The starting design is a 91-residue minibinder that lays its second and third helices, and the phenylalanine-rich loop between them, against a largely helical, hydrophobic surface of a Beggiatoa peptidase S24/S26A/S26B/S26C domain-containing protein.

Target sequence: MSEPSTFFWLTMTSGSMMPLMPPQAKIGVHVIAKTALQMGDIAVFIAENKLIAHRVLRIETDGFWQCGDTNLSASKILYAQLIGKVEQIQTVKNTRFLKKSVYLQRSIARCNHFIVRLYPRYPRFSLFLHHLKYYVLKGLFH

Starting binder: DLKKEYKKLMKEFKEANKDYKEARKNNGDEDDPEVKKTKKKVHKVLAKIMNFFLENFVGGFDFDFDDDFDFDDFDFDGFDEDFDEFMDDLN

Folding the sequences together gives this model.
Amino acid sequence: MSEPSTFFWLTMTSGSMMPLMPPQAKIGVHVIAKTALQMGDIAVFIAENKLIAHRVLRIETDGFWQCGDTNLSASKILYAQLIGKVEQIQTVKNTRFLKKSVYLQRSIARCNHFIVRLYPRYPRFSLFLHHLKYYVLKGLFH
Amino acid sequence: DLKKEYKKLMKEFKEANKDYKEARKNNGDEDDPEVKKTKKKVHKVLAKIMNFFLENFVGGFDFDFDDDFDFDDFDFDGFDEDFDEFMDDLN
Repeated sequence: MSEPSTFFWLTMTSGSMMPLMPPQAKIGVHVIAKTALQMGDIAVFIAENKLIAHRVLRIETDGFWQCGDTNLSASKILYAQLIGKVEQIQTVKNTRFLKKSVYLQRSIARCNHFIVRLYPRYPRFSLFLHHLKYYVLKGLFH
Repeated sequence: DLKKEYKKLMKEFKEANKDYKEARKNNGDEDDPEVKKTKKKVHKVLAKIMNFFLENFVGGFDFDFDDDFDFDDFDFDGFDEDFDEFMDDLN
């Protein structure tokens, strides 16, 4: 039996998803089953007794790899921890609907994934790309 | 090949960054017209480098953004050495 979609609002308290989701942004979360999660989505999940909103870098059978857009390391989350995905972002400047930028969100995730994979072996190259990516995104999400 | 194009872009960056550093040294103020002009040139080259990387190593799309970016403390030391190692390891 499938359940109706559930939607709720959260307020960001950290900068891990800057510049897209700055602190104090209101994020609209759509409750989903694991089969609806895709690379590039911003997953909301429970870890260490708190709700975390981070970008999905890779989907696996029992879970997914994720990191914040400002982070340099990824970790795996099990689907049992998954609550939903971000659908809408409200800041003081604007409202964004993520479904209108799917290719951009996927491109960010691919870039993040590569940066994270580079960091252990080529940290200065990885940091260069990380800072440049942030700079580009800051211009896009101003 | 990719290494030739990369070195051309890095030469362009080093020349632009040199001009910017000289403008900062001579004027010392971010509001000075020459500092602003040279900073924009550096930012334009950085966009080219990012798009080169995205196109050749990540796949995807070309980021397009305007000239209003301001990024003061961007440290570029050592990235070219790491990138050269990365390019060598691809063989």

Below, residues numbered above 100 belong to the target and all others to the binder. Helix 2 covers the target's Phe114, Phe128 and Leu132, the loop reaches Tyr135 and Val136, and helix 3 meets Phe125 and pairs acidic side chains with Arg121 and Arg124. All structures and binding effects here are computed, not measured. Each mutant is made from, and compared with, the baseline, the best design so far.

Changing glutamate 85 to phenylalanine and phenylalanine 86 to leucine gives a large predicted loss. Glu85 rests against Tyr122, while Phe86 sits among Phe114, Leu118, Tyr122 and Phe125. Leucine may underfill that aromatic pocket, but the mutant cannot be placed reliably.

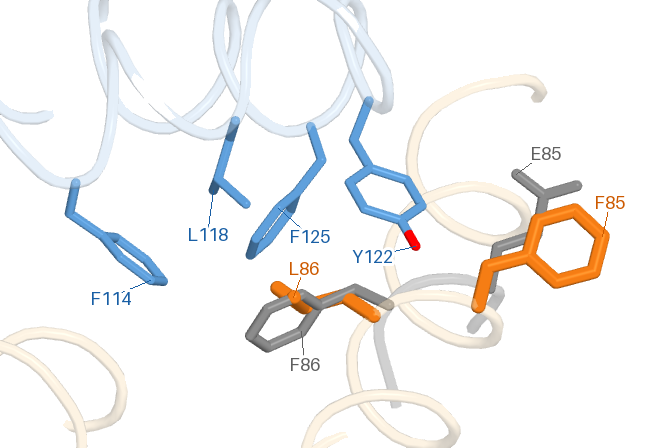
Phenylalanine 86 to leucine and glutamate 85 to phenylalanine near Phe114, Tyr122 and Phe125, with old side chains gray, new ones orange and target residues blue. The close-ups each come from a single predicted structure, whose polar contacts are dashed; some don't hold up in repeat predictions, and the text doesn't count them.

Phenylalanine 53 to leucine with phenylalanine 61 to serine is predicted to weaken binding. In the baseline, Phe53 on helix 2 touches Phe114, Phe125 and Leu129, and the loop's Phe61 touches Ser107. Both mutations remove hydrophobic surface, although the new contacts are uncertain.

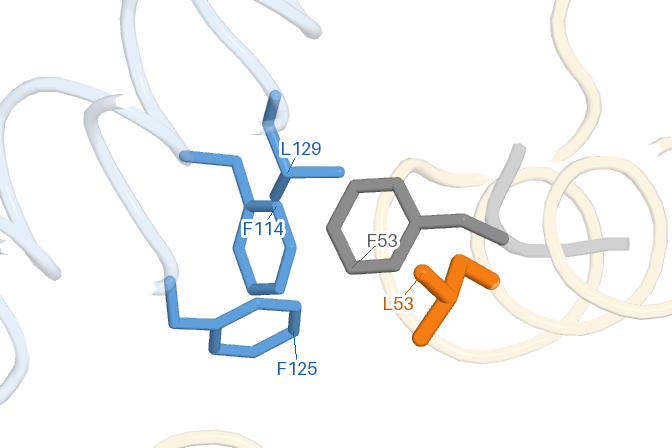
Phenylalanine 53 to leucine beside Phe114, Phe125 and Leu129.

Leucine 46 to proline with phenylalanine 61 to asparagine is predicted to be very damaging. Leu46 lies against Phe128 and Leu132. No dependable complex emerges, but proline, lacking a backbone amide hydrogen, could disrupt helix 2.

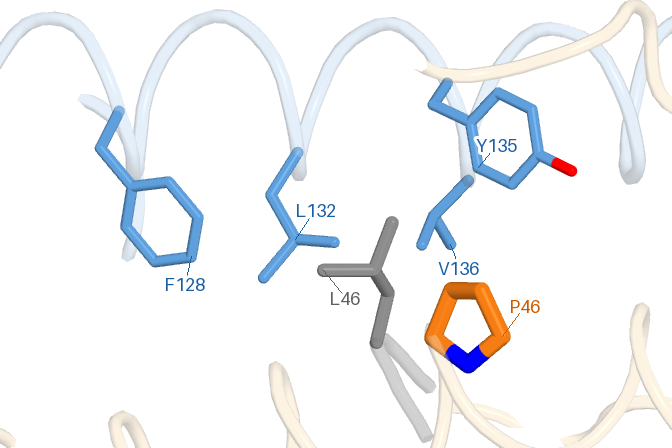
Leucine 46 to proline near Phe128 and Leu132.

A large predicted loss follows from phenylalanine 53 to tyrosine with phenylalanine 76 to leucine. Tyrosine may bury a hydroxyl among nonpolar groups, and leucine offers Phe128 less surface than Phe76 does. Without a trustworthy model, neither explanation can be preferred.

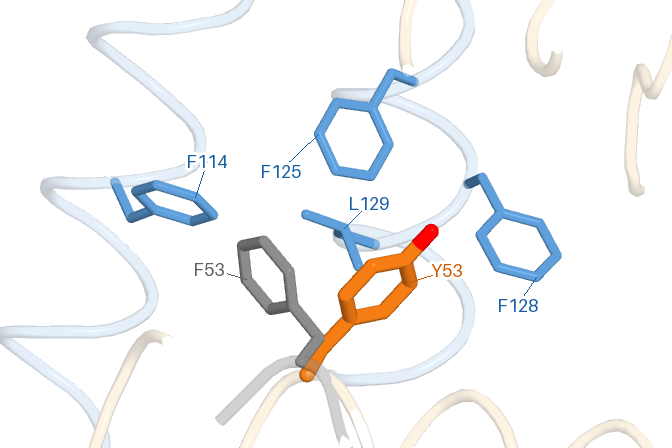
Phenylalanine 53 to tyrosine among Phe114, Phe125, Phe128 and Leu129.

Methionine 50 to lysine is predicted to weaken binding. Met50, on helix 2, lies against Leu132 and Lys133. The mutant's placement is unresolved, but a positive charge would plausibly suit neither a greasy neighbour nor another lysine.

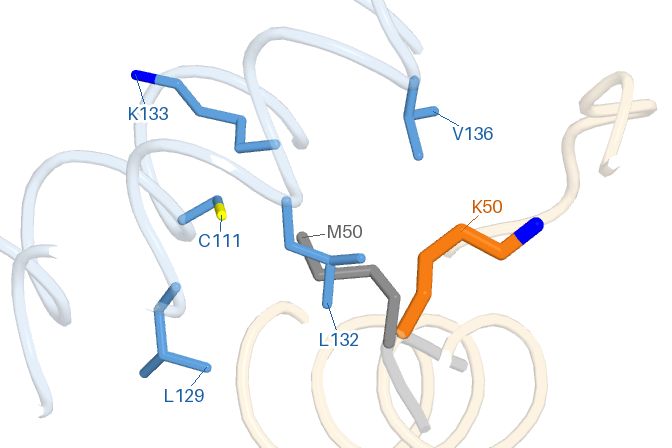
Methionine 50 to lysine near Leu132 and Lys133.

Phenylalanine 53 to isoleucine gives a predicted gain and joins the baseline. Isoleucine keeps Phe125 and Leu129 but lets go of Phe114, while Val58 gains contact with Cys111. A compact, beta-branched side chain may let helix 2 settle more closely.

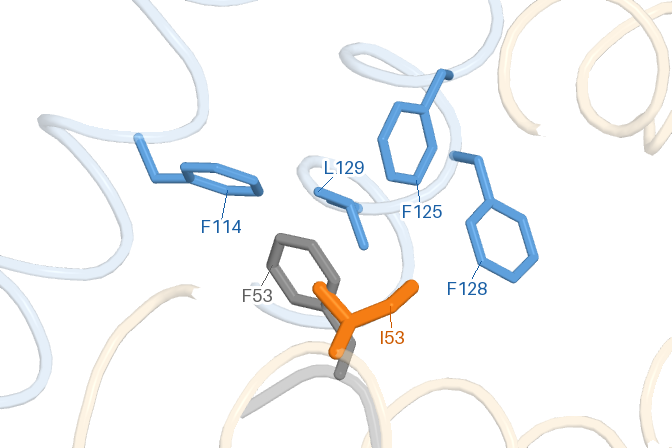
Phenylalanine 53 to isoleucine beside Phe114, Phe125 and Leu129.

Together, valine 58 to aspartate, phenylalanine 63 to isoleucine, glycine 78 to aspartate and aspartate 82 to leucine are predicted to weaken binding greatly. Asp82 forms a salt bridge with Arg124 and hydrogen bonds to the backbone of Arg124 and Phe125, which a leucine side chain cannot do. Aspartate 58 also puts charge where valine meets Arg110, Cys111 and Phe114. Either could matter, though the resulting arrangement is unclear.

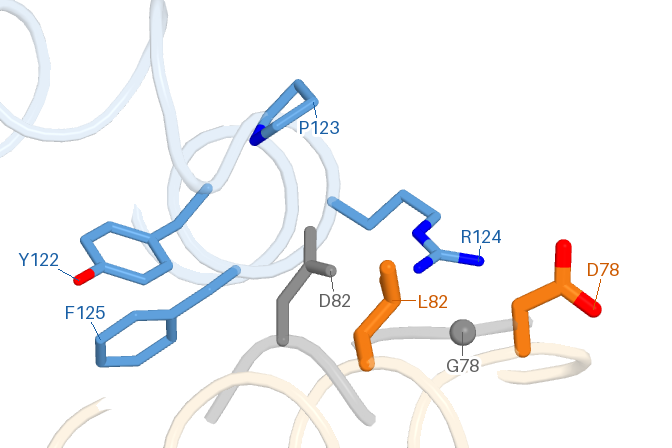
Aspartate 82 to leucine and glycine 78 to aspartate near Arg124 and Phe125, overlaid on the earlier design's pose.

Phenylalanine 57 to glutamine with phenylalanine 71 to asparagine brings a large predicted loss. Phe57 covers Phe114, whereas Phe71 has no stable target contact in this baseline. The mutant has no reliable placement; its polar amides might cost either interface packing or the binder's own.

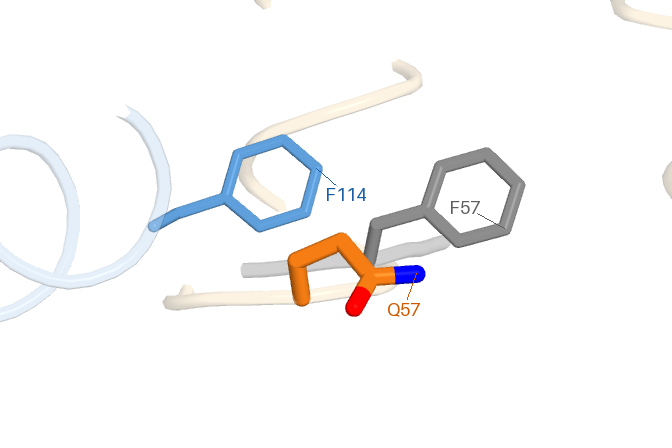
Phenylalanine 57 to glutamine beside Phe114.

Combining leucine 54 to tryptophan, aspartate 73 to lysine, phenylalanine 83 to tyrosine and glutamate 85 to aspartate is predicted to be damaging. Leu54 only grazes Cys111, while tryptophan reaches Cys111, Leu132 and Lys133. However, Met50 loses Lys133, Ile49 loses Phe128, and the shorter Asp85 lacks the salt bridge that Glu85 makes to Arg121 in this baseline. Extra bulk at one position need not improve the whole.

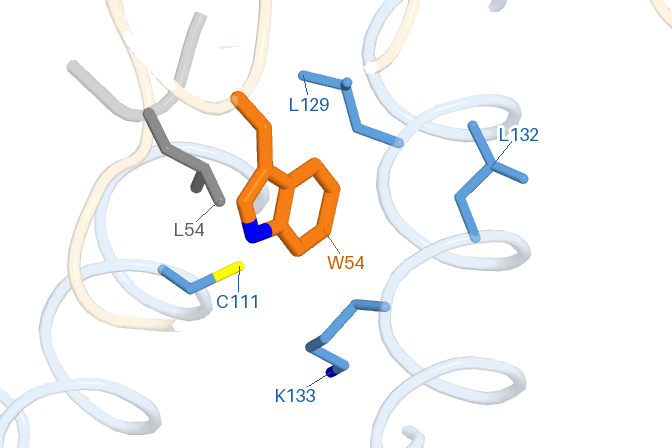
Leucine 54 to tryptophan near Cys111, Leu132 and Lys133.

Valine 58 to isoleucine, glycine 78 to alanine, phenylalanine 79 to valine and aspartate 82 to glutamate give a large predicted gain, and all are carried forward. Ile58 keeps valine's partners. On helix 3, Ala78 rests on Arg124, Val79 touches Arg124 and Phe125 as well as Phe128, and Glu82 preserves the salt bridge and backbone hydrogen bonds. Helix 1 now reaches the target, with Tyr6 on Phe125 and Met10 on Phe128. Removing the ring at 79 may make room for it, and alanine may steady helix 3.

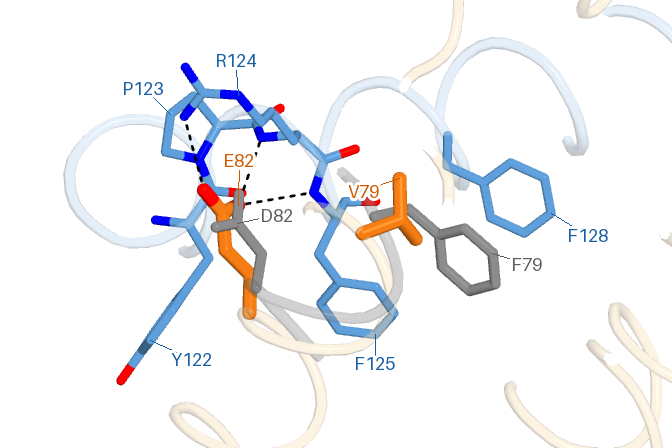
Aspartate 82 to glutamate and phenylalanine 79 to valine near Arg124, Phe125 and Phe128.

Phenylalanine 71 to glutamine with glutamate 82 to aspartate is predicted to be very damaging. Phe71 now lies against Phe128, His131 and Tyr135, and glutamine holds none of them. Asp82 retains the polar interactions, which points toward the missing ring, although the mutations are not separated and helix 1 also loses contact.

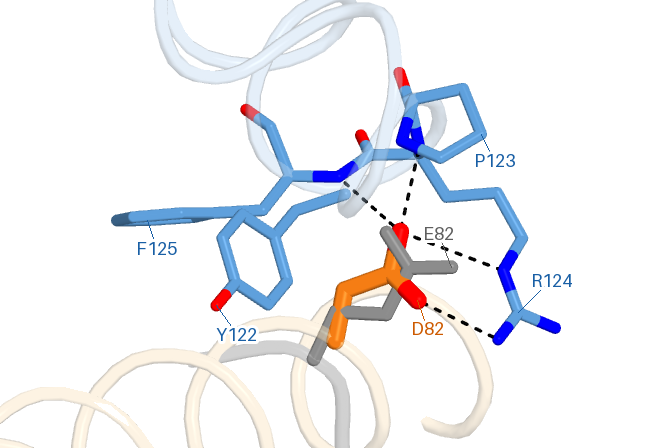
Glutamate 82 to aspartate beside Tyr122, Arg124 and Phe125.

A large predicted loss accompanies phenylalanines 57 and 65 to tryptophan with phenylalanines 61 and 86 to methionine. The original rings span the site: Phe57 and Phe86 around Phe114, Phe61 by Tyr103 and Leu104, and Phe65 by Tyr135 and Val136. The mutant's contacts are uncertain, but hydrophobicity alone seems insufficient without the matching shape.

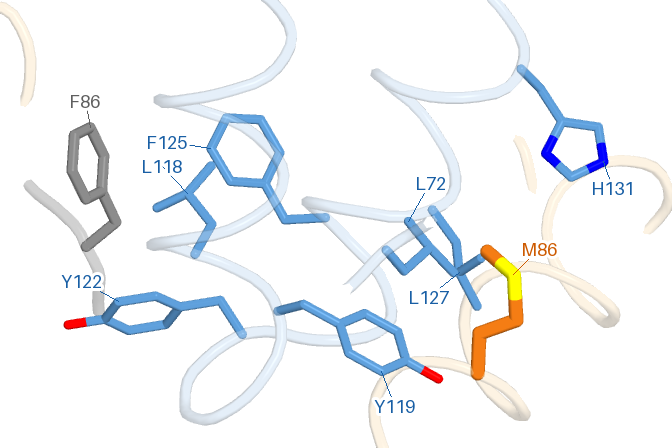
Phenylalanine 86 to methionine with Leu118, Tyr122 and Phe125, overlaid on the earlier design's pose.

On its own, phenylalanine 63 to leucine is predicted to weaken binding sharply. This loop ring bridges Leu104, Val136 and Leu140, while leucine reaches only Val136. Other loop contacts shift, and Asp70 loses its backbone hydrogen bond to Tyr135, suggesting that the ring helps position the loop.

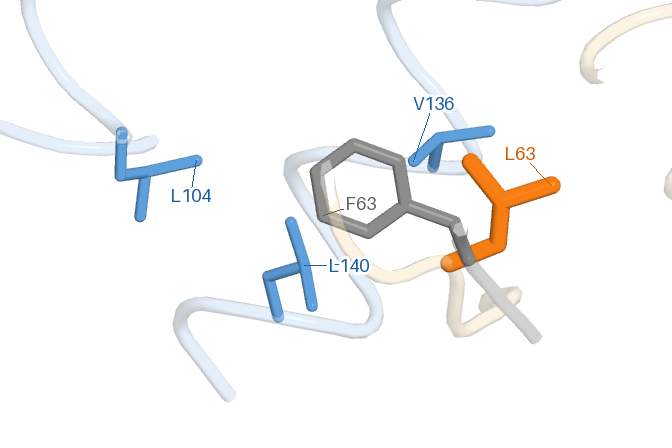
Phenylalanine 63 to leucine among Leu104, Val136 and Leu140.

Reverting valine 79 to phenylalanine produces a large predicted loss. The ring keeps Phe125 and Phe128 but loses Arg124, and Tyr6 and Met10 leave the target. This isolated change supports the idea that a small residue here admits helix 1.

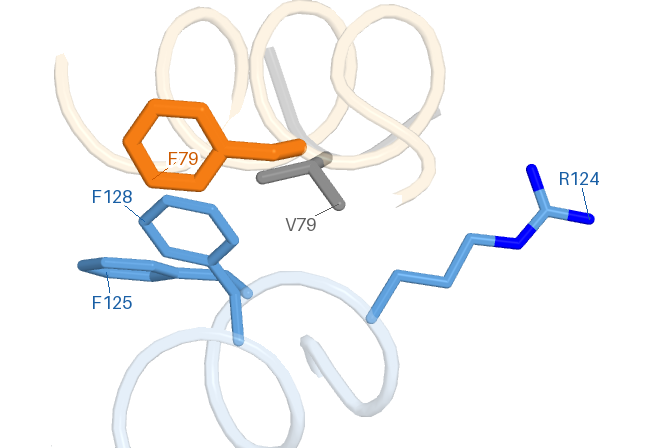
Valine 79 to phenylalanine beside Arg124, Phe125 and Phe128.

Tyrosine 6 to phenylalanine with leucine 54 to phenylalanine is predicted to strengthen binding, and both enter the baseline. Phe6 stays on Phe125 with no hydroxyl to accommodate, and Phe54 turns a glancing touch on Cys111 into packing against Ser107 and Cys111. Phe13 and Ile49 also pick up Phe128, and Ile53 reaches Phe114. Either mutation, or both, may be responsible.

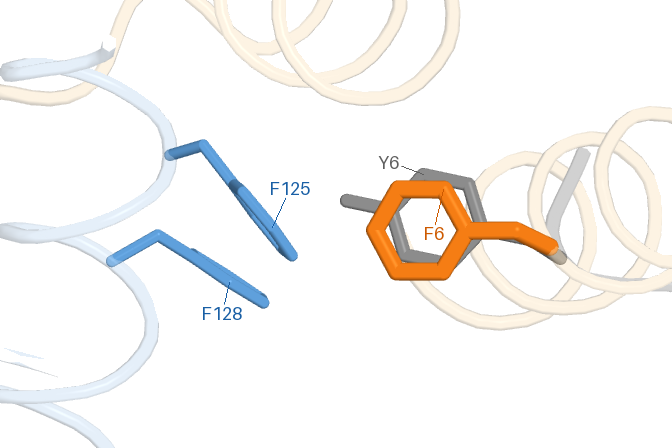
Tyrosine 6 to phenylalanine near Phe125 and Phe128.

Valine 45 to isoleucine, together with phenylalanine 74, valine 79 and phenylalanine 83 each to leucine, is predicted to be very damaging. Position 45 stays off the target, and positions 79 and 83 keep their partners. Leu74 loses His131, and helix 2 gives up contacts with Ser107, Phe114 and Lys133. Poorer packing may outweigh the loop's new hydrogen bonds.

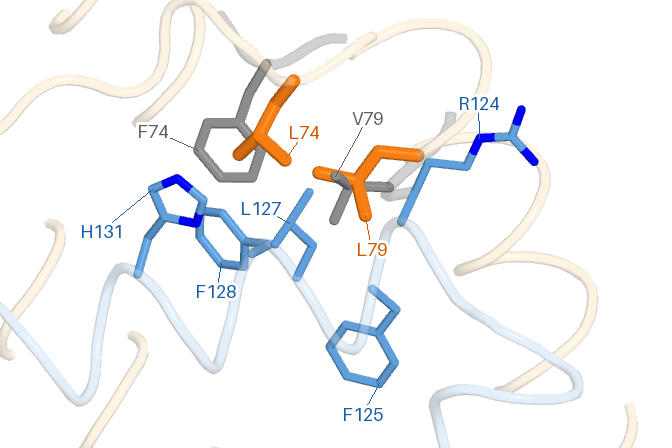
Phenylalanine 74 and valine 79 to leucine near Arg124, Phe128 and His131.

Aspartate 70 to methionine gives a predicted loss. In this baseline Asp70 makes a backbone hydrogen bond to His131, whereas methionine makes no lasting target contact. Because that bond uses the main chain, the effect may be indirect, through loop shape.

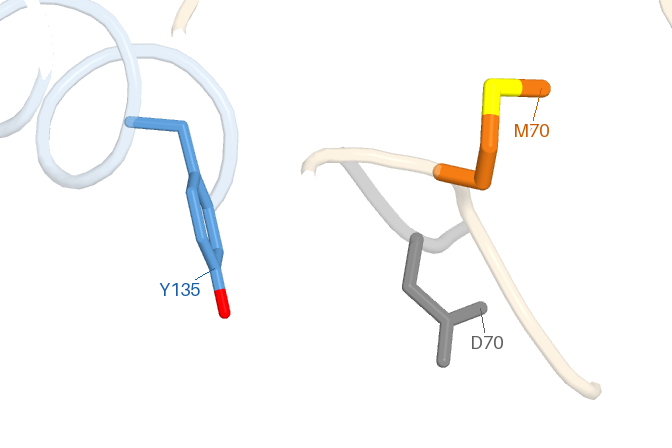
Aspartate 70 to methionine near Tyr135.

Histidine 43 to glutamine with isoleucine 53 to leucine is predicted to weaken binding greatly. Neither residue at 43 engages the target steadily here. Leu53 keeps Phe125 but loses Phe114 and Leu129, suggesting that side-chain branching matters even at equal size, although a contribution from position 43 is not excluded.

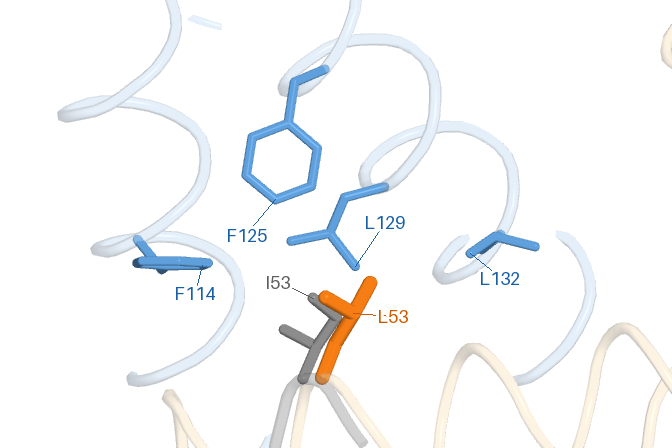
Isoleucine 53 to leucine among Phe114, Phe125 and Leu129.

The best design overall carries Phe6, Ile53, Phe54, Ile58, Ala78, Val79 and Glu82. It shows a large predicted gain over the start and has a confidently modelled interface.

Final binder: DLKKEFKKLMKEFKEANKDYKEARKNNGDEDDPEVKKTKKKVHKVLAKIMNFIFENFIGGFDFDFDDDFDFDDFDFDAVDEEFDEFMDDLN

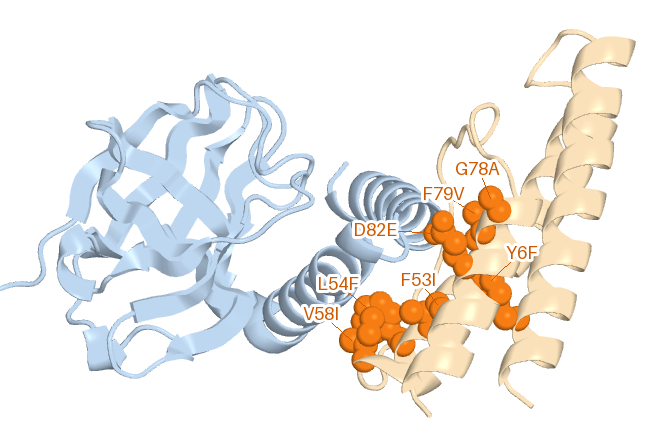
The final complex, with the target pale blue, the binder pale orange and side chains that differ from the start as orange spheres.

Against this target, the predictions favor closely fitted hydrophobic cover over Phe114, Phe125, Phe128 and Leu132. Single mutations give the clearest preferences: isoleucine over phenylalanine at 53, valine over phenylalanine at 79, phenylalanine over leucine at 63, methionine over lysine at 50, and aspartate over methionine at 70. Grouped mutations suggest, less firmly, keeping phenylalanines at 6, 54, 57, 61, 65, 71, 74 and 86 and aliphatic residues at 46 and 58. At the polar edge, the models favor an acid at 82 for Arg124 and the adjoining backbone, and they retain Asp89 against Arg121. They disfavor charged or polar groups in the hydrophobic patch, proline in helix 2, trimming the loop's rings, and bulk where a compact, beta-branched residue appears to let the helices close onto the target.